# Side-chain replacements in a nanobody designed against a FeoA family protein

The target was a FeoA family protein from Micrococcales, one of a group of small proteins associated with bacterial ferrous iron uptake.

Target sequence: MDLTGAPTRSLLRVVHLGVDGRAGLRLRELGLRPGAVVEVTHDARAQGRVVAVGAERFALDRHTCTRIAVEPA

Starting nanobody (VHH), 123 residues: EVQLLESGGGEVQPGGSLRLSCAASGFTVSNKYMSWYRQAPGKQREWVSTIYDDGDTDYAESVKGRFTISRDNAKNTLYLQMSSLRAEDTAVYYCAKEDFNFGIPVSRVRYYWGQGTLVTVKP

Predicted structure:
């Protein structure tokens, strides 16, 4: 499943990061990479989602969320 | 100009109740993402509850069923009603305005914090 379909407030593991270019590099630098454990903390619906990676939180637009495959951790 | 001022903390016995308030200025609390966080001594600040721009609410599992977040738009104030308090709830509680930027693929969430109010649940 991708981050738009993932349950909120559940631990998830990133399986695949289908985001290319500079945004993909930024995501990896921020810790959103395959194998990382993450949690969706806010669902902003059509705008996107907020994802916690460790102690930090990041807003991801909806398009970017559709490109990140996750599984239950 | 954004300011958040928490109040209502104090000492309480286990099983007791408190209502925390967060007076906001520089913005209106309506249609905003507003949250409560807490930080116990020696621990990292942890998320407690959020009220969304549309009024939906969400809670950390450890407080679900015991705490209620709400807001009074006429008073421009955020509340946290705490009940069935436990020793593990002892912490400084912070009100937060959370700004999300969805105009780019990924951005760091921007936080505006109050100065905190101490809640002590006595043994």
């Amino acid at each position: 499943m991708d981050l738009t379909g993932a349950p909120t407030r559940s631990l998830l593991r990133v399986v695949h990061l289908g985001v290319d270019g500079r945004a993909g590099l930024r995501l990896r630098e921020l810790g959103l990479r395959p194998g990382a454990v993450v949690e969706v903390t806010h669902d902003a619906r059509a705008q996107g989602r907020v994802v916690a990676v460790g102690a930090e939180r990041f807003a991801l637009d909806r398009h970017t969320c559709t490109r990140i495959a996750v599984e239950p951790a | 100009e954004v300011q958040l001022l928490e109040s209502g903390g104090g000492e309480v016995q286990p099983g007791g109740s408190l209502r925390l308030s967060c007076a906001a200025s520089g913005f209106t609390v309506s249609n905003k993402y507003m949250s409560w966080y807490r930080q116990a001594p020696g621990k990292q600040r942890e998320w407690v509850s959020t009220i969304y721009d549309d009024g939906d609410t969400d809670y950390a599992e450890s407080v679900k069923g015991r705490f209620t977040i709400s807001r009074d738009n006429a008073k421009n104030t955020l509340y946290l009603q705490m009940s069935s308090l436990r020793a593990e709830d002892t912490a400084v509680y912070y009100c937060a305005k959370e700004d999300f930027n969805f105009g780019i693929p990924v951005s760091r969430v921007r936080y505006y914090w109050g100065q905190g109010t101490l809640v002590t649940v006595k043994p």

The site on the target combined strand residues (H42 to A44, Q47 to V50 and E56 to D61), helix residues (A23, R26, L27, L30 and T64) and the loop residues R9 and L32. Numbering runs sequentially along each chain, without an antibody scheme.

A script chose the replacements, and each variant was built on and compared with the best design so far. All structures and outcomes here were computed, and none was confirmed by experiment.

## F102->V

Predicted affinity decreased with F102->V, in the nanobody's CDR3 loop. The phenylalanine had rested against the target's A44, Q47, G48, R49, A59 and L60, whereas the variant could not be placed with confidence. Valine was probably too small to span that patch.

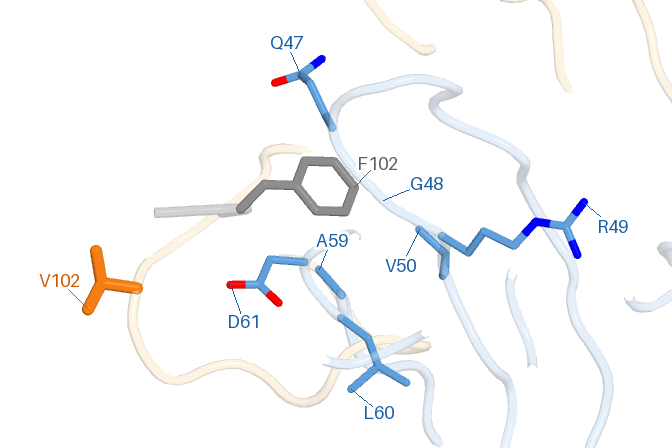
F102->V laid onto the earlier pose, with the old side chain gray, the new one orange and target residues, including Q47, R49 and A59, blue. The close-ups each come from a single predicted structure, whose polar contacts are dashed; some don't hold up in repeat predictions, and the text doesn't count them.

## S107->V

The CDR3 replacement S107->V was expected to hurt. Serine had shared a backbone hydrogen bond with the target's A59, and no reliable pose emerged with valine. Valine has the same backbone groups, so that bond alone does not explain the loss, though its branched side chain may have crowded the pairing.

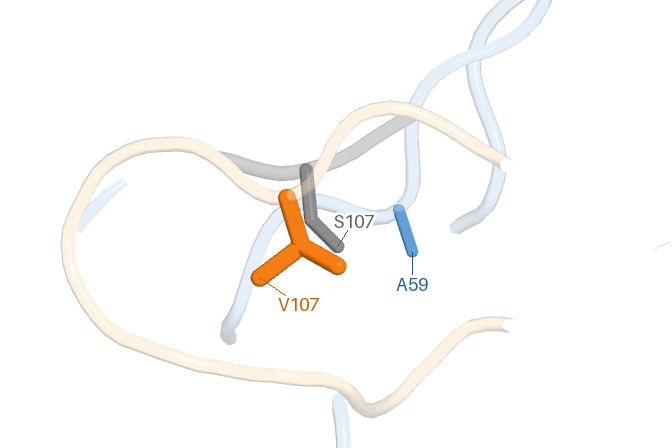
S107->V beside the target's A59.

## D54->L, D58->S, N101->S and S107->E

The modelled interface deteriorated when D54->L and D58->S in CDR2 joined N101->S and S107->E in CDR3. The aspartates had formed salt bridges with the target's R45 and R9, respectively, while N101 had grazed its A59 and S107 had paired with that residue's backbone. Leucine and serine cannot form salt bridges, but with four changes and an uncertain pose, no single cause could be identified.

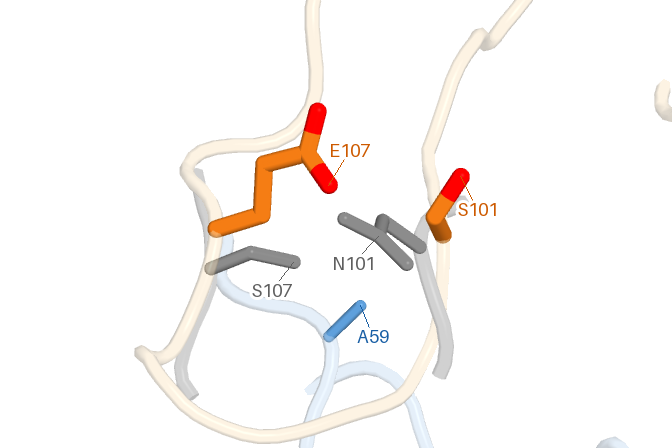
S107->E and N101->S with the target's A59.

## Y111->D

With Y111->D in CDR3, the nanobody was less likely to bind, by the model. Tyrosine had lain against the target's R57. Aspartate could in principle attract that arginine, yet the variant found no dependable placement, suggesting that the ring's reach and broad surface mattered more than charge.

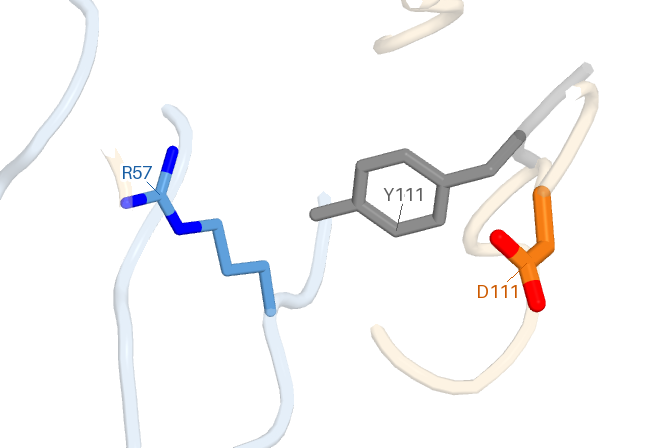
Y111->D overlaid on the earlier pose, beside the target's R57.

## E98->S

Predicted affinity fell with E98->S, near the start of CDR3. Glutamate had made only glancing contact with the target's H42, which hardly explains why the serine variant lacked a convincing pose. Its charge may have complemented the target's nearby R57, or it may have supported the loop's shape.

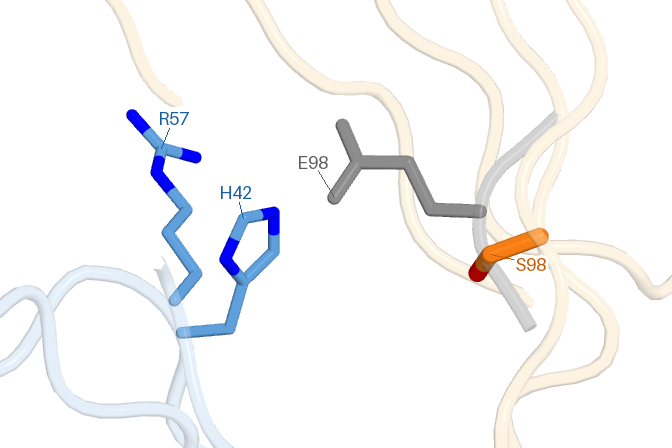
E98->S on the earlier pose, with the target's H42 and R57.

## Y52->F, D54->K, D56->I and V109->L

Combining Y52->F, D54->K and D56->I in CDR2 with V109->L in CDR3 was expected to hurt. Y52 had leaned on the target's H42, both aspartates had paired with its R45, and V109 had sat against its R57 and F58. The new arrangement was unresolved. Lost salt bridges and a bulkier residue at 109 were both plausible causes.

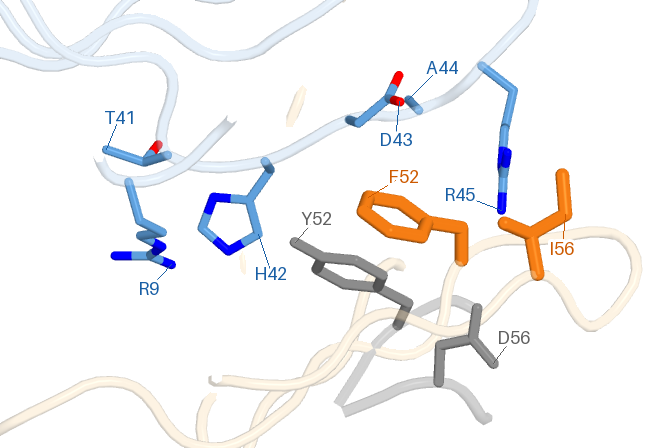
Y52->F and D56->I among the target's R9, H42, D43 and R45.

## D56->W, F102->D, S107->Y and Y111->S

The variant carrying D56->W, F102->D, S107->Y and Y111->S had lower predicted affinity. It gave up a salt bridge to the target's R45, the ring covering the patch around G48 and the ring against R57, and it added bulk beside the target's A59. Any of these could have contributed, and its contacts could not be assigned reliably.

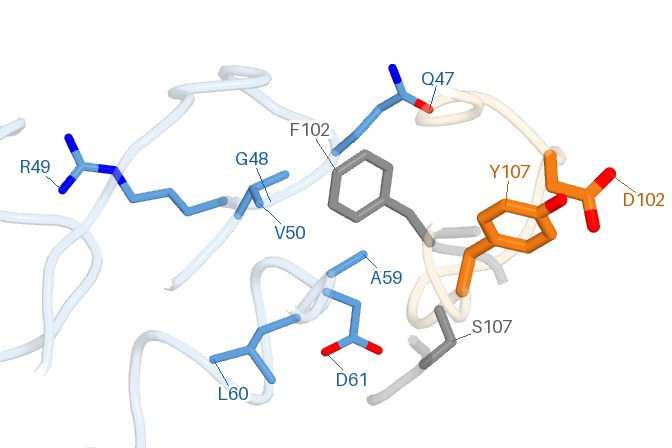
F102->D and S107->Y on the earlier pose, near the target's Q47, G48, A59 and L60.

## V109->Y

The modelled interface deteriorated with V109->Y in CDR3. Valine had hydrogen-bonded, backbone to backbone, with the target's R57 while nestling against R57 and F58. Tyrosine yielded no trustworthy pose, perhaps because its much larger ring could not fit while the backbones stayed paired.

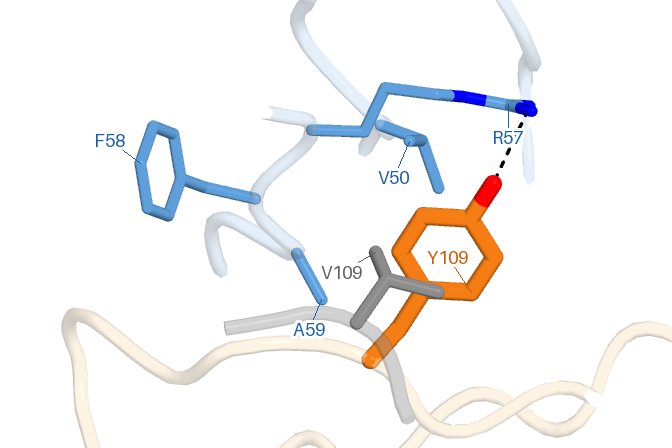
V109->Y with the target's V50, R57, F58 and A59.

## Y52->D, F102->M, R108->Y and V109->A

Together, Y52->D, F102->M, R108->Y and V109->A made binding less likely, by the model. R108 had formed a salt bridge with the target's E56 and rested on its F58. That charge disappeared along with the rings at 52 and 102 and part of the side chain at 109. The placement became uncertain, and these losses could not be separated.

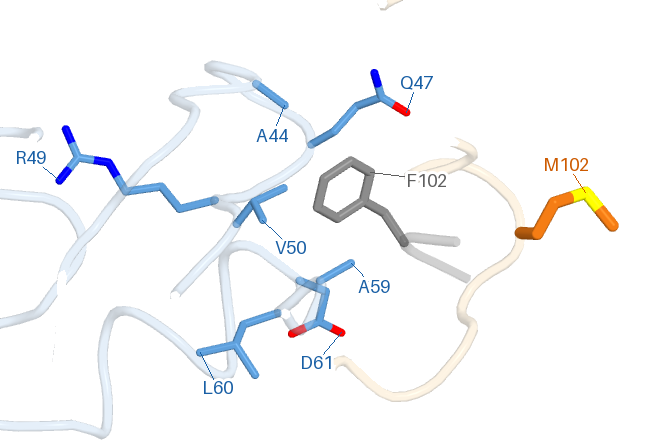
F102->M overlaid on the earlier pose, near the target's A44, Q47, R49 and A59.

## F102->H

F102->H decreased predicted affinity. Histidine kept a flat ring where phenylalanine had lain between the target's Q47 to R49 stretch and A59, but the complex was no longer well defined. A smaller, more polar ring seemed a poor substitute on this patch.

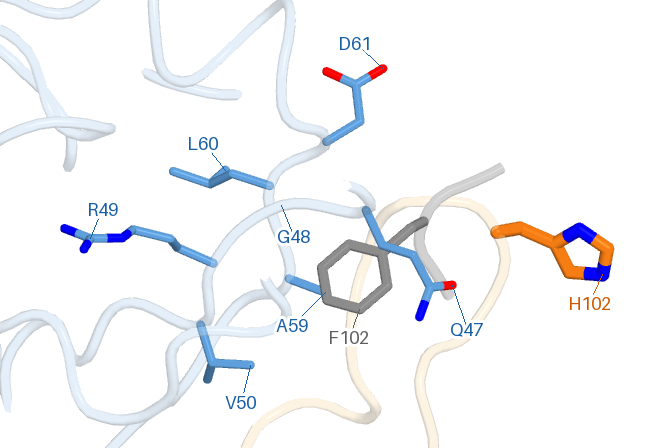
F102->H on the earlier pose, with the target's Q47, G48, R49 and A59.

## V106->K

Making V106->K in CDR3 was expected to hurt. Valine had tucked against the target's L27, L30, F58 and L60, a hydrophobic cluster where helix met strand. Lysine gave no credible pose, plausibly because burying a charge among those side chains is costly.

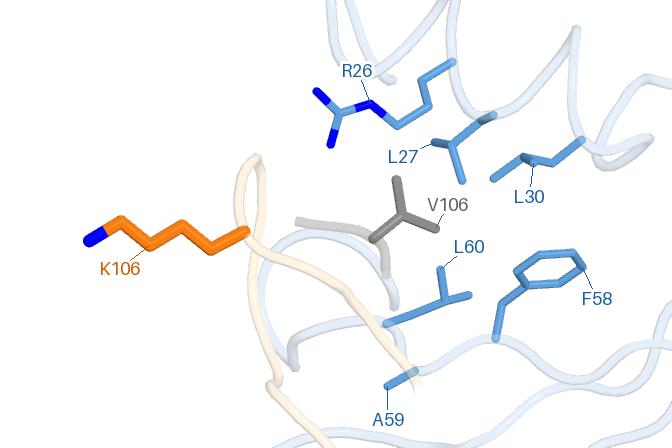
V106->K laid onto the earlier pose, among the target's L27, L30, F58 and L60.

## D58->N, E98->D, F102->L and V106->Y

With D58->N, E98->D, F102->L and V106->Y, the modelled interface deteriorated. These replacements neutralized the partner of the target's R9, shortened the acid near its H42, removed the ring at 102 and put a large ring where valine had met the hydrophobic cluster. No firm pose was available to show which mattered.

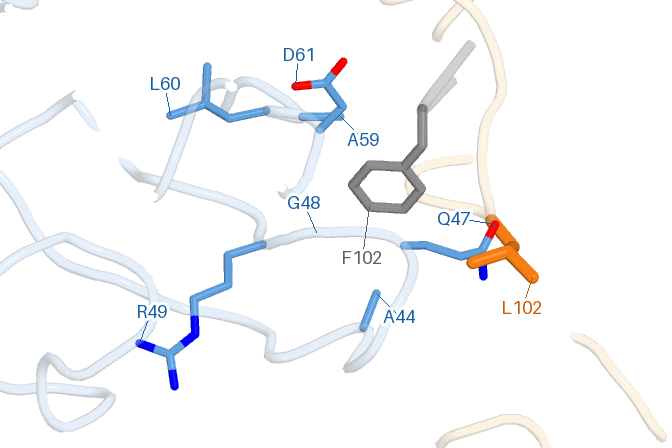
F102->L on the earlier pose, near the target's A44, Q47, R49 and L60.

## N101->I

N101->I left the nanobody less likely to bind, by the model. Asparagine had only brushed the target's A59, so the contacts do not explain why the isoleucine variant could not be positioned reliably. The starting sequence remained the best design so far.

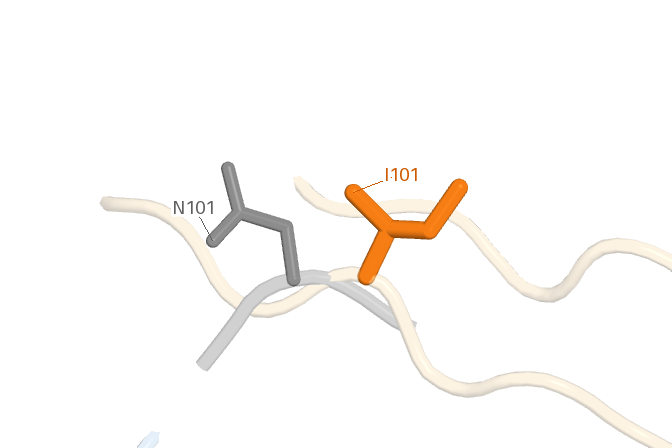
N101->I, with no target residue close enough to be drawn.

## F100->Y

Predicted affinity increased with F100->Y in CDR3. Phenylalanine had touched the target's V50 and A59. Tyrosine kept the V50 contact and, in this design's model, also hydrogen-bonded to the target's R57. Adding a hydroxyl while preserving the ring may have suited this partly polar spot. The variant became the best design so far.

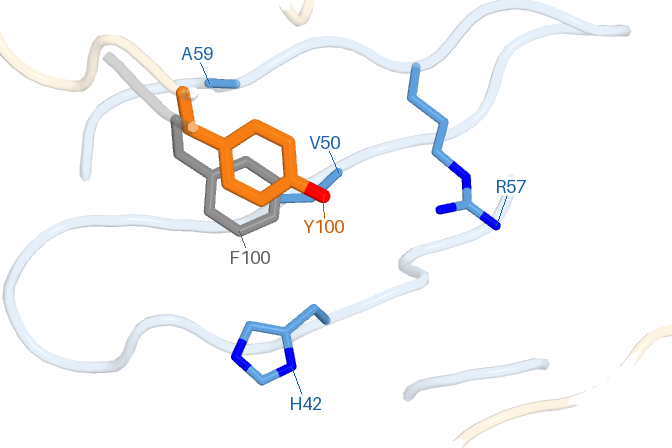
F100->Y with the target's H42, V50, R57 and A59.

## Y33->N, T50->D, D58->W and F102->T

Predicted affinity was about the same after Y33->N in CDR1, T50->D and D58->W in CDR2, and F102->T in CDR3. N33 kept tyrosine's contact with the target's H42 and added a hydrogen bond to it. D50 formed salt bridges with the target's R9 and R57, where T50 had lacked a steady partner in the Y100 design. Meanwhile, W58 traded a salt bridge with R9 for packing, and T102 retained only Q47 from phenylalanine's target patch.

The new polar contacts may have offset the losses, so a ring at 102 was not essential in every setting. These replacements were not carried forward.

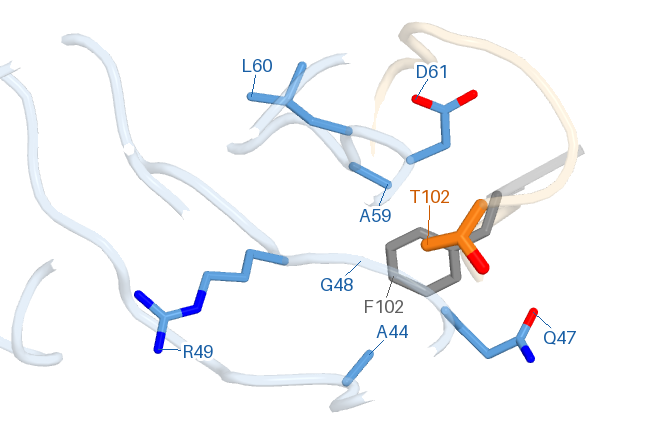
F102->T with the target's A44, Q47, G48, R49 and A59.

## Y111->D alongside Y100

Applied to the Y100 design, Y111->D sharply decreased predicted affinity. Y111 had only skimmed the target's R57 here, yet aspartate again left the complex poorly defined. So light a contact does not account for so large a drop. The ring may also have helped organize CDR3.

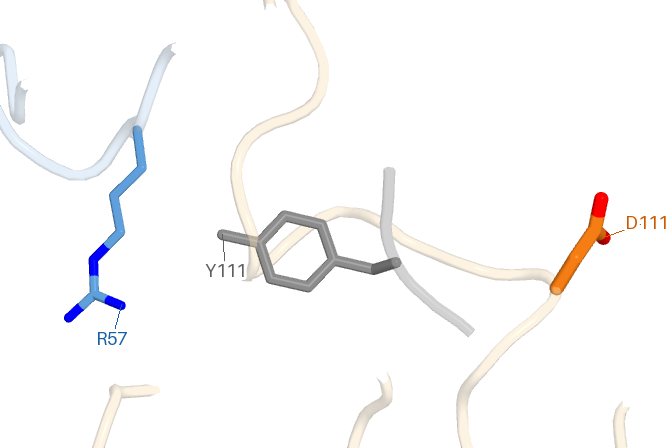
Y111->D laid onto the earlier pose, next to the target's R57.

## Y100->K

The modelled interface deteriorated greatly with Y100->K. Tyrosine had rested on the target's V50, and lysine produced no dependable pose. Both aromatic residues had been accommodated here, suggesting that the spot favored a ring, and a positive charge near the target's R57 may have added a penalty. Y100 stayed.

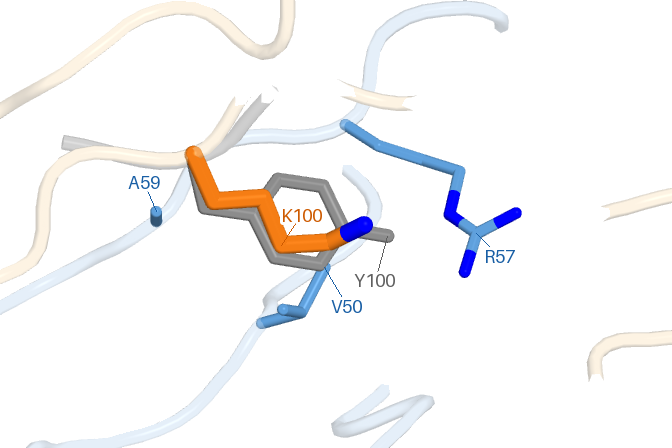
Y100->K near the target's V50, R57 and A59.

## D54->R

The CDR2 replacement D54->R was expected to help. In the Y100 design, D54 no longer had a consistent target contact, so there was no salt bridge to lose. The new arginine sat close to the target's R45, where like charges would ordinarily repel, leaving the gain unexplained by the contacts. R54 joined Y100 in the best design so far.

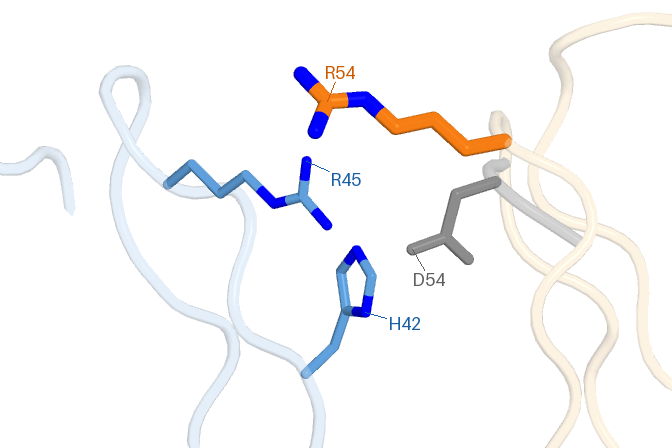
D54->R with the target's H42 and R45.

## Y100->F, G103->D, I104->Q and V106->I

The modelled interface improved with Y100->F, G103->D, I104->Q and V106->I, all in CDR3, and the set was kept. I106 retained valine's contacts with the target's R26, L27, L30 and L60 and also reached F58. The restored F100 lost the hydrogen bond to the target's R57 but touched H42 as well as V50. D103, like glycine, had no regular partner, and Q104, like isoleucine, only grazed the target's D61.

Elsewhere, the nanobody's Y33 exchanged packing against H42 for a hydrogen bond to the target's Q47, while T50 gained packing and a hydrogen bond with H42. The nanobody's D58 lost its salt bridge to R9, and P105 lost a backbone hydrogen bond to the target's T64. Isoleucine may have filled the hydrophobic cluster better, but no replacement could be credited alone.

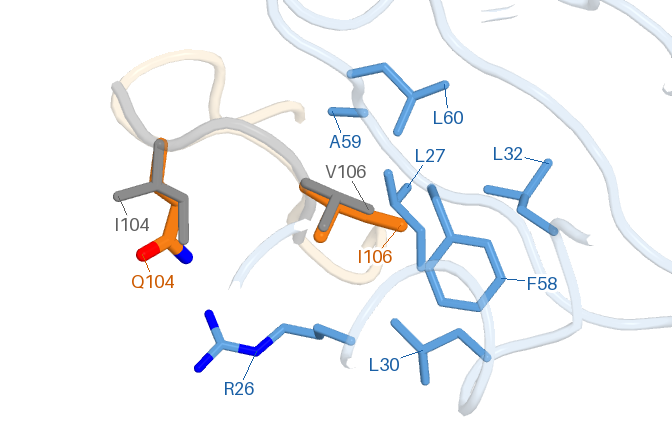
V106->I and I104->Q with the target's R26, L27, L30, F58 and L60.

## The design with D54->R, G103->D, I104->Q and V106->I

That last variant was the best overall, with position 100 back at its original phenylalanine. Its predicted affinity was far above that of the starting design, although confidence in the modelled interface was moderate.

Final sequence: EVQLLESGGGEVQPGGSLRLSCAASGFTVSNKYMSWYRQAPGKQREWVSTIYDRGDTDYAESVKGRFTISRDNAKNTLYLQMSSLRAEDTAVYYCAKEDFNFDQPISRVRYYWGQGTLVTVKP

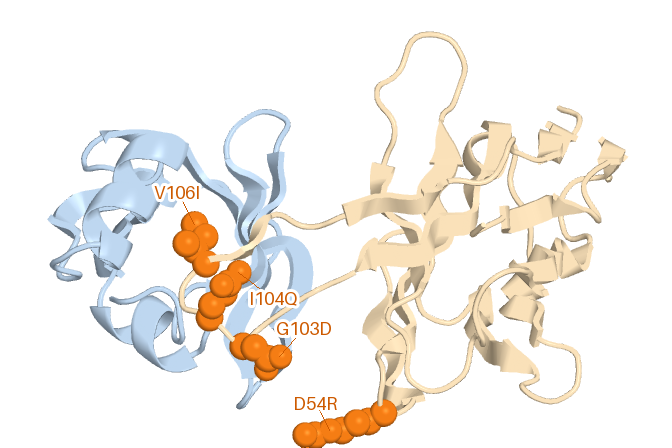
The whole final complex, with the target pale blue, the nanobody pale orange and the side chains that differ from the start as orange spheres.

## What this target wants from a binder

The predictions favored a CDR3 running along the target's strand, with the backbones of P105, S107 and V109 bonded to the target's D61, A59 and R57, respectively. Compact side chains suited that pairing: serine fared better than valine at 107, and valine better than tyrosine at 109.

Around it, the models preferred a branched hydrophobic residue at 106 for the target's L27, L30, F58 and L60, and phenylalanine or tyrosine at 100 for its V50. Phenylalanine at 102 covered the patch around the target's G48, and its loss was tolerated only in a variant with new polar contacts elsewhere.

Polar partners completed the final interface. The nanobody's Y37, E98 and Y111 engaged the target's R57, its T50, Y52 and E98 met H42, and its R108 paired with E56. Arginine was favored over aspartate at 54, for no evident reason.

The predictions argued against lysine at 100 or 106, aspartate at 111, serine at 98, isoleucine at 101, and shrinking 102 on its own. Charge matching alone was an unreliable guide on this arginine-rich surface, and the favored designs all preserved the aromatic and hydrophobic side chains at the heart of the CDR3 interface.